# A minibinder against an ECF-subfamily sigma-70 factor

The binder covers a helical surface of a bacterial RNA polymerase sigma-70 factor of the ECF subfamily, where leucines and phenylalanines lie among glutamines and charged side chains, many of them acidic.

Target sequence: MNSNSDKALMMKVKNGDLDKLGLLFERYHRPLFGYFYRMSKEQEVSEDLVQSVFERLLKYRQTYSGDGKFSTWLFSIARNAHIDHYRKEQRNGVTLEIDENRLEAEDNGQELLVRNKADKKEILEKALDLLEEEKREIIILSRYEGLKYKEIAELYDTTEGAVKVKMFRAMKELKNLVNQIDKDCSYG

Starting binder, 90 residues: MSQKERILKKIDQFKISLKKLERDTSDLEVIKGYQLLYANHFAKEISKLKGINVRVEQVKLNYFKIFINGDKEGREVSLDELLEIFKELL

Predicted complex (target, then binder):
């Protein structure tokens, strides 16, 4: 959607026209779910975090200056919601490395009859899950959510140059993981 | 999970998150906005799933008018009643 249209809608929300928030919700609730789900693979947590983003948007609506893109500001809220959830999980003493509860899909390892686009998508999703969080996130923001490097730089409070380096390294590691997973499936 | 079951879960999640929001803030405009946002979302999702026209208008905090198909007068209901009507329509 047109980023200027988003800014105009959000300025109306700031002025009390809450019906305009519904239009922003329809544009962004699925992209937000996609971000959270690709970060954690937990459907119910991801739905809760989408709701949290819109709670926070309403609560902090006056902090939106209109400078830059609305989506950049929205994803800053989303990142904070994700970080806050992760900090709470850490404090509860839950082992963060036991992700078997999220990915118990047995069928993915039992057959690879044909290599096609569906198989490559599954391999890509597995490779994303193996990346460390920072590398996974930058790929999600750029390739899935469509943020430009300038916008990611604003989100990370860094330079476009630093974002380019991080993205290059993240994509290189992703490619290596995809190749490794593909080799393992080929010998299976 | 069916689309019906997904919408039902979202309604339940909304109830929980609304209670949390009500504890965390006294800003009534935030609570009203949140209620309106999700009431509209559920009406739209149900309309799409069931092939009907469900529309809502917020009268005040905790109160809505619901319009089903060609009903131009609508019925004023509490938020709790609205959510039960949404479940019945599913």
């Amino acid at each position: 959607m047109n980023s200027n249209s988003d800014k105009a809608l959000m300025m109306k929300v700031k002025n009390g026209d809450l019906d305009k928030l519904g239009l922003l919700f329809e544009r962004y609730h699925r992209p937000l779910f996609g971000y959270f789900y690709r970060m954690s693979k937990e459907q119910e947590v991801s739905e809760d975090l989408v709701q949290s983003v819109f709670e926070r948007l309403l609560k902090y609506r006056q902090t939106y200056s209109g400078d830059g893109k609305f989506s950049t500001w929205l994803f800053s809220i989303a990142r904070n919601a994700h970080i806050d959830h992760y900090r709470k999980e850490q404090r509860n003493g839950v082992t963060l490395e036991i992700d078997e509860n999220r990915l118990e899909a047995e069928d993915n390892g039992q057959e690879l009859l044909v290599r096609n686009k569906a198989d490559k998508k599954e391999i890509l999703e597995k490779a994303l899950d193996l990346l460390e969080e920072e590398k996974r996130e930058i790929i999600i923001l750029s390739r899935y959510e469509g943020l430009k490097y300038k916008e990611i730089a604003e989100l990370y409070d860094t330079t476009e140059g630093a974002v380019k380096v991080k993205m290059f390294r993240a994509m290189k590691e992703l490619k290596n993981l995809v190749n490794q997973i593909d080799k393992d499936c080929s010998y299976g | 999970m069916s689309q019906k079951e997904r919408i039902l879960k979202k309604i339940d999640q909304f109830k929980i998150s609304l209670k949390k929001l009500e504890r965390d803030t006294s800003d009534l405009e935030v609570i009203k906005g949140y209620q309106l946002l999700y009431a509209n979302h559920f009406a739209k999702e149900i309309s799409k799933l069931k092939g009907i026209n469900v529309r809502v208008e917020q009268v005040k905090l905790n109160y809505f008018k619901i319009f089903i198909n060609g009903d131009k007068e609508g019925r004023e209901v509490s938020l709790d009643e609205l959510l039960e009507i949404f479940k019945e329509l599913l």

All structures and binding outcomes described here are computed rather than measured.

The binder's second helix lays V30, Y34, L37, Y38 and H41 across a patch that includes the target's L21, F25, F54 and L58. Its first helix makes polar contacts with target E44 and Q51. Each variant is built on the current lead, initially the starting binder, and compared with it. Swaps carry forward only when a variant takes the lead.

1. The first variant combines Y38F and K44R. Binder Y38 rests against target F25 and Q51, while binder K44 forms a salt bridge with target E26. Predicted binding holds about steady, and the lead is unchanged. Both new residues keep those contacts, and binder Q13 gains a hydrogen bond to the backbone of target E44. The tyrosine hydroxyl appears dispensable, at least in this pairing.

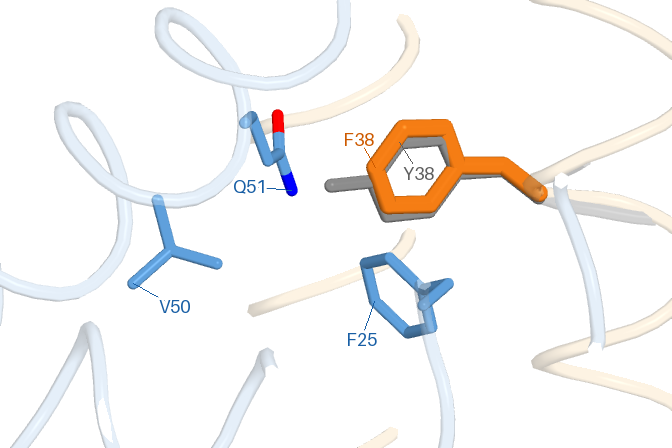
Y38F beside target F25, V50 and Q51, with the old side chain gray, the new one orange and target residues blue. Dashes in these pictures mark polar contacts in a single prediction; the discussion ignores those that don't recur across predictions.

2. Y38R replaces the ring lying on target F25 and Q51 with a long, positively charged side chain. Predicted binding goes down sharply. The variant has no reliable modelled position on the target, so its contacts cannot be read. A flexible, charged residue is presumably a poor substitute for a ring against phenylalanine.

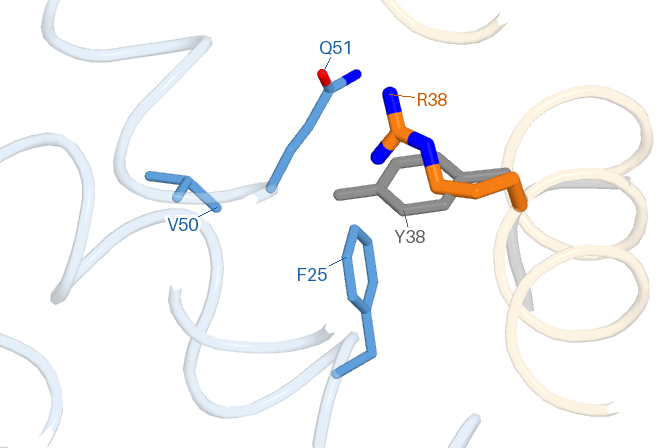
Y38R laid onto the current lead's pose, with target F25, V50 and Q51.

3. S17H and Y38D alter both helices. Binder S17 hydrogen-bonds to target Q51, which Y38 also contacts along with F25. Carrying both swaps, the binder is expected to attach far less firmly. No dependable arrangement emerges. A short, charged aspartate probably covers target F25 poorly, although the histidine may share responsibility.

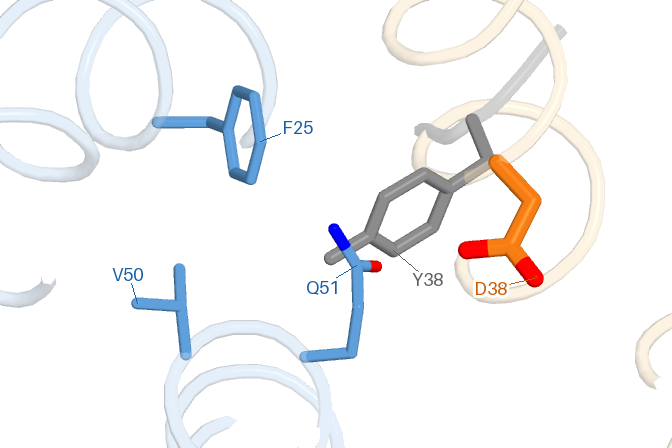
Y38D with target F25, V50 and Q51.

4. G33A adds a methyl group in the second helix, where glycine only grazes target L18 and L58. With this swap, the modelled complex seems about as tightly bound, and the lead keeps its glycine. Alanine does settle against both leucines, so there is room for it, but the added contact is apparently too modest to matter.

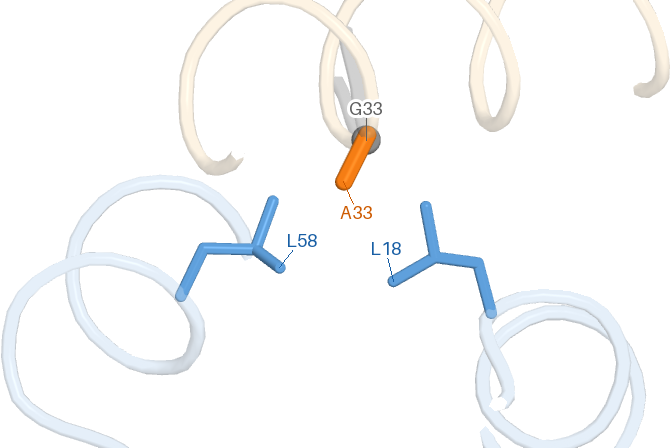
G33A with target L18 and L58.

5. Y38F now accompanies H41F. Binder Y38 contacts target F25 and Q51, while H41 lies against target F25 and H29 and hydrogen-bonds to E26. The prediction flags a possible loss of affinity. The binder's placement is uncertain. Because Y38F is tolerated in variant 1, suspicion falls on H41F, whose ring cannot supply that hydrogen bond, though this swap is not tested alone.

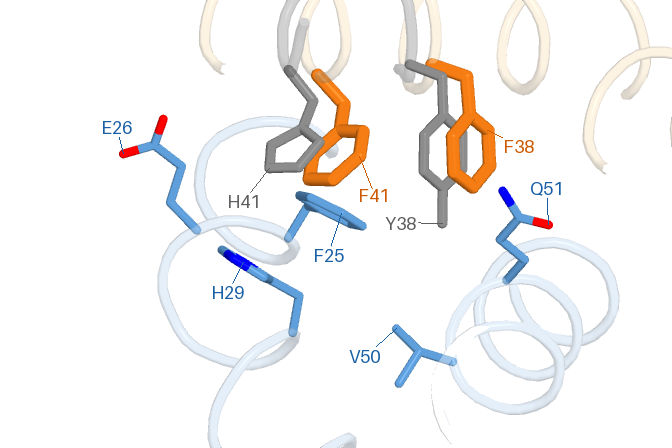
H41F and Y38F with target F25, E26, H29, V50 and Q51.

6. Q13N is paired with H41K. Binder Q13 skims target E44, E47, D48 and Q51, and H41 meets target F25, E26 and H29. When both swaps enter the binder, predicted affinity falls. The model yields no trustworthy contacts. Lysine could in principle pair with E26, but lacks a ring to lay against F25. Histidine may suit this site by being both flat and polar, although Q13N could also contribute to the loss.

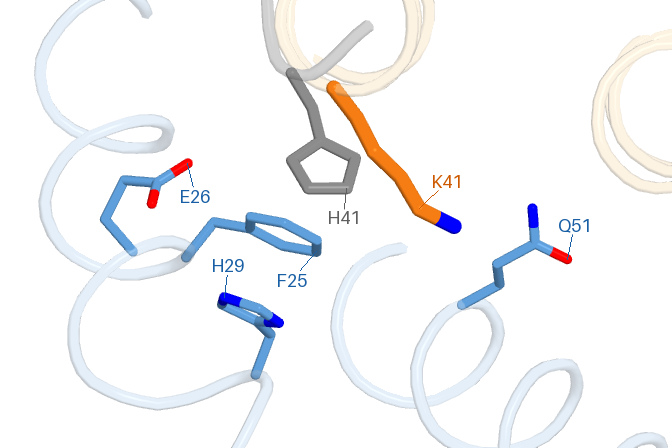
H41K with target F25, E26, H29 and Q51.

7. Y34H puts a smaller, more polar ring where tyrosine presses on target E55 and L58. Computed binding deteriorates relative to the current lead. The complex has no well-defined geometry, but a reasonable inference is that histidine offers L58 too little nonpolar surface.

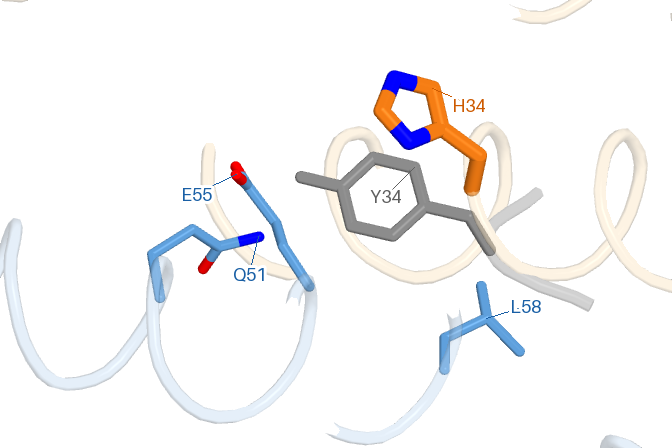
Y34H with target Q51, E55 and L58.

8. L37F enlarges the binder residue nestled among target L21, F25 and F54. Predicted binding drops steeply. The variant cannot be placed with confidence. Since both side chains are hydrophobic, shape is the likely difficulty: a broad, rigid ring may not fit the space that leucine fills.

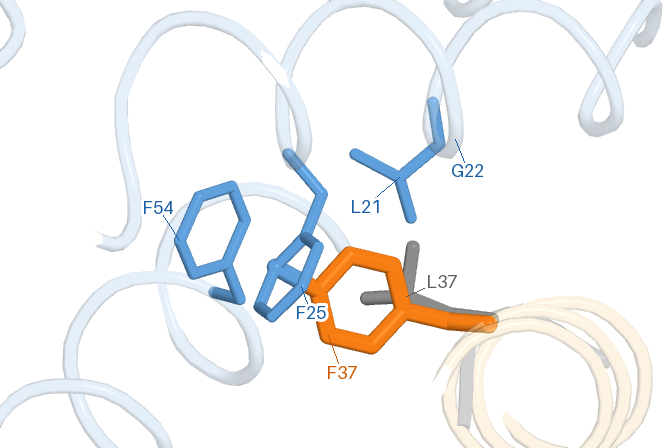
L37F with target L21, G22, F25 and F54.

9. Q13F and Y34W add bulk to both helices. Binder Q13 lightly brushes target E44, E47, D48 and Q51, while Y34 leans on target E55 and L58. Carrying the pair, the binder is predicted to attach less firmly. Its new contacts are unresolved. Tryptophan may be too large, or phenylalanine unsuited to acidic surroundings, and the two effects cannot be separated.

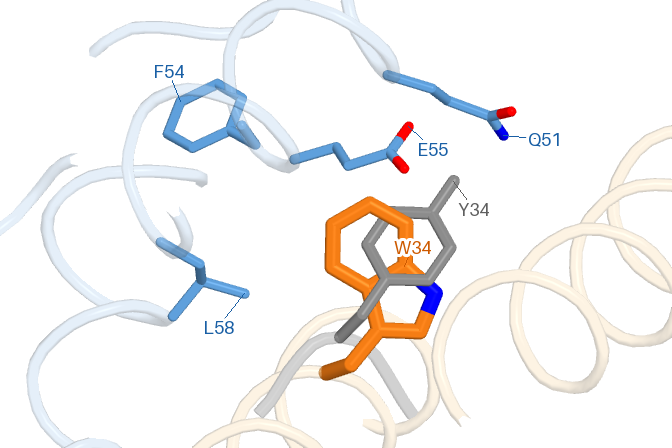
Y34W with target Q51, F54, E55 and L58.

10. Y38I substitutes a branched aliphatic side chain for the ring against target F25 and Q51. With isoleucine, the modelled complex seems much more loosely bound. No clear binding mode is found. Hydrophobicity alone appears insufficient at position 38, which probably needs the reach and flat face shared by tyrosine and phenylalanine.

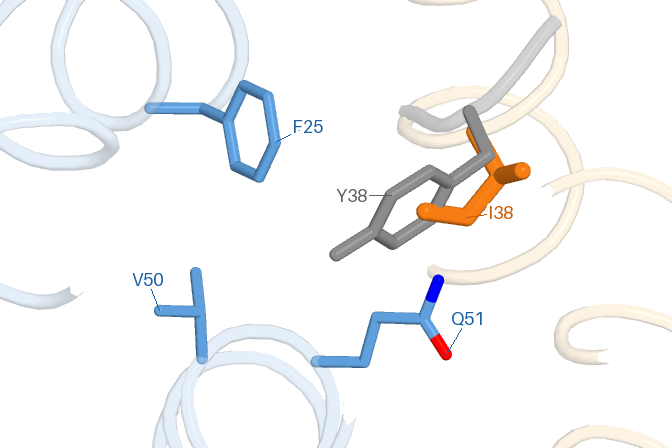
Y38I with target F25, V50 and Q51.

11. Y34F removes the hydroxyl from the ring that meets target E55 and L58. Predicted binding improves, and this variant becomes the current lead. F34 retains both partners. Elsewhere, binder K10 gains a backbone hydrogen bond with target Q51, and binder Q13 contacts and hydrogen-bonds to target D48. Considered alongside histidine and tryptophan, the result suggests that a medium-sized, nonpolar ring seats best here.

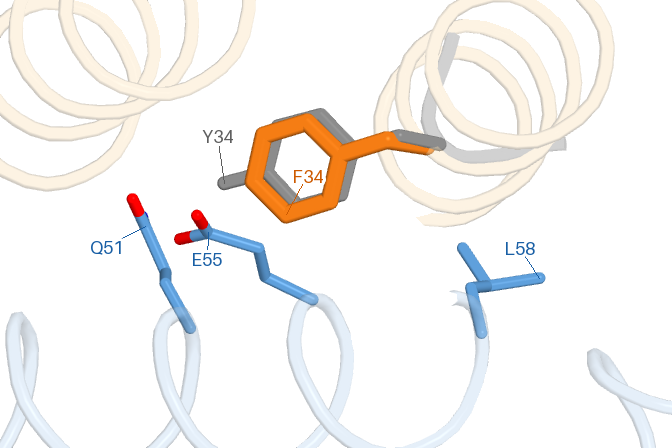
Y34F with target Q51, E55 and L58.

12. V30A, made on the lead bearing F34, trims a side chain that touches target L58 and K59. Predicted binding goes up greatly, and the swap joins the current lead. Alanine keeps only the L58 contact. Binder M1 now reaches target E44, and binder Q13 hydrogen-bonds to the E44 backbone while giving up its bond to target D48 and its contact with Q51. The smaller residue may let the whole binder settle more comfortably, though the contacts alone do not explain so large a gain.

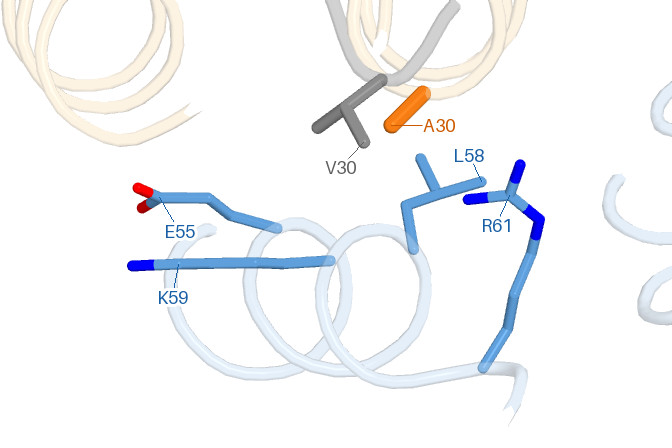
V30A with target E55, L58, K59 and R61.

13. Y38R is made again, now alongside A30 and F34, with the tyrosine still resting on target F25 and Q51. Carrying arginine, the binder is expected to hold far less firmly. R38 touches and hydrogen-bonds to Q51 but leaves F25. Binder M1 and K9 also lose their packing against target E44, as does binder K10 against E47. A new hydrogen bond apparently cannot repay the loss of aromatic contact and the loosening elsewhere.

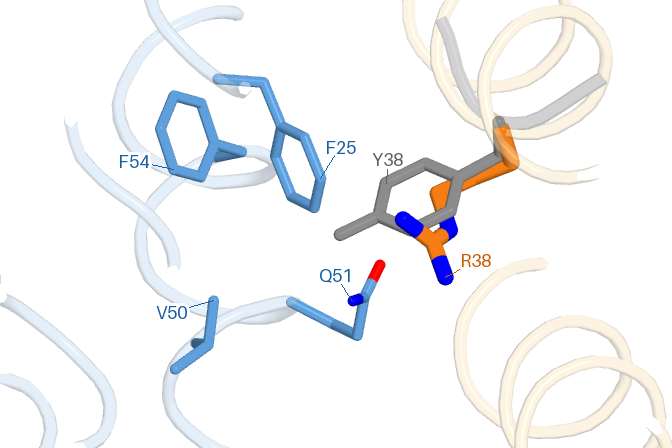
Y38R with target F25, V50, Q51 and F54.

14. R6V removes a positive charge from the first helix, where arginine scarcely reaches target Q43. With valine, the computed complex seems about as tightly bound, and R6 stays in the lead. V6 makes only glancing contact with target Q43 and E47, which suggests that the position contributes little in this lead.

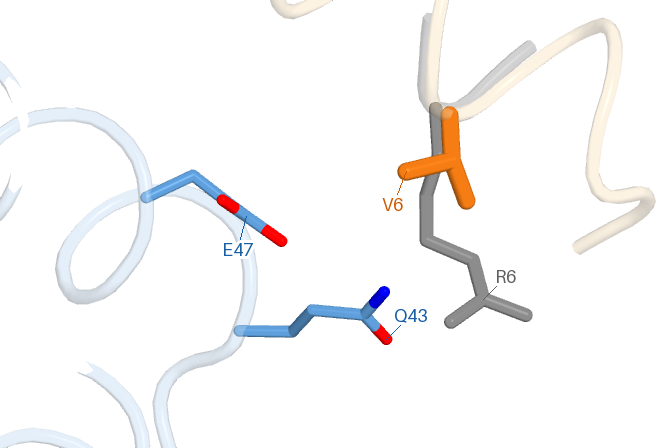
R6V with target Q43 and E47.

15. Q13R changes a binder residue that now lies against target D48 and hydrogen-bonds to the backbone of E44. The prediction points to a possible loss of affinity. Arginine keeps the D48 contact and adds a salt bridge there, and binder K48 no longer sits near the similarly charged target R30. Both changes look favorable, so they do not explain the result. Losing the backbone hydrogen bond may be part of the cost.

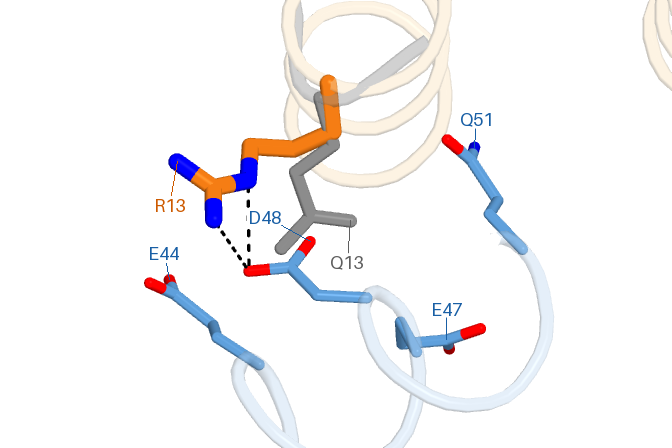
Q13R with target E44, E47, D48 and Q51.

16. R6E comes with L37Y. Binder R6 is at the fringe of target Q43, whereas L37 sits among target L21, F25 and F54. When both swaps are made, predicted affinity falls a long way. No credible docking geometry results. Tyrosine probably crowds the hydrophobic site, as phenylalanine seems to in variant 8, but reversing the charge near acidic target residues may also hurt.

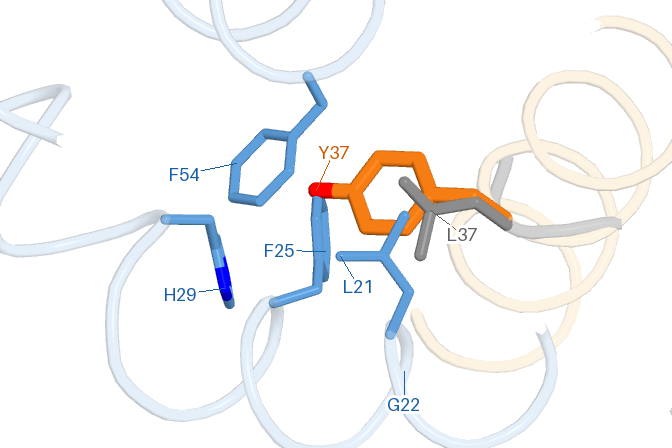
L37Y laid onto the current lead's pose, with target L21, G22, F25, H29 and F54.

17. K9Y and S17T both lie in the first helix. Binder K9 touches target E44 and forms a salt bridge with it, while S17 in this lead only brushes target D48, Q51 and E55. Predicted binding improves, and both swaps pass into the lead. Y9 spreads across target E44, E47 and D48, hydrogen-bonding to D48. T17 contacts target Q51 and E55, hydrogen-bonding to Q51. Binder Q13 trades its E44 backbone bond for contact with Q51, and binder K20 pairs with target E55, though near the positive K59. Broader packing with added hydrogen bonds plausibly outweighs the lost salt bridge, but neither swap can be credited alone.

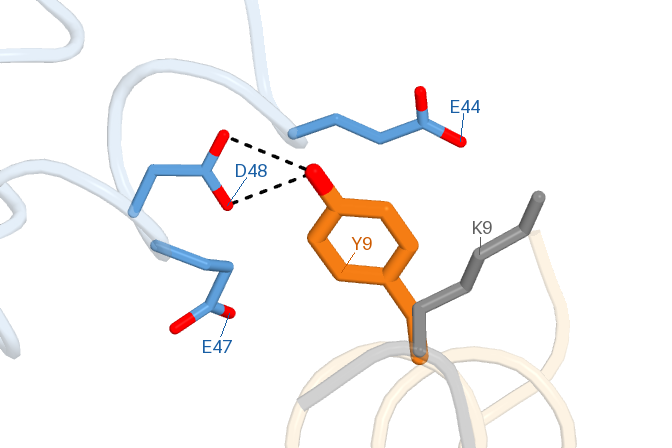
K9Y with target E44, E47 and D48.

The best design overall is variant 17, which carries K9Y, S17T, V30A and Y34F and is predicted to bind far better than the starting binder.

Final sequence: MSQKERILYKIDQFKITLKKLERDTSDLEAIKGFQLLYANHFAKEISKLKGINVRVEQVKLNYFKIFINGDKEGREVSLDELLEIFKELL

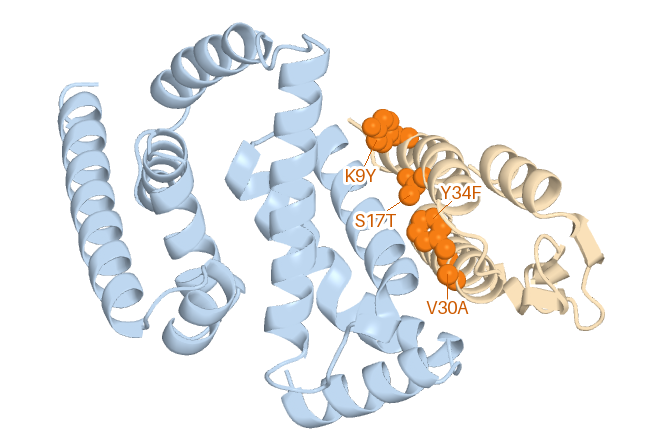
The final complex, with the target pale blue, the binder pale orange and side chains that differ from the start as orange spheres.

On this target, the predictions favor a second helix closely fitted to the hydrophobic patch. That means a small alanine at binder position 30 against target L58, phenylalanine at 34 against F54, E55 and L58, and leucine at 37 among L21, F25 and F54. Target F25 is best served by a six-membered aromatic ring at binder position 38 and, on evidence from paired swaps only, histidine at 41.

Along the first helix, they favor uncharged side chains able both to pack and to hydrogen-bond: tyrosine at 9 together with threonine at 17, and glutamine at 13, facing the target's acidic stretch and Q51. Modelled salt bridges surround these contacts, joining binder R6, K20, D24, D27 and K44 to target E47, E55, K59, R61 and E26, respectively. The predictions disfavor charged or branched aliphatic residues at binder position 38, aromatic rings at 37, histidine and possibly tryptophan at 34, and arginine at 13, even though it finds an opposite charge.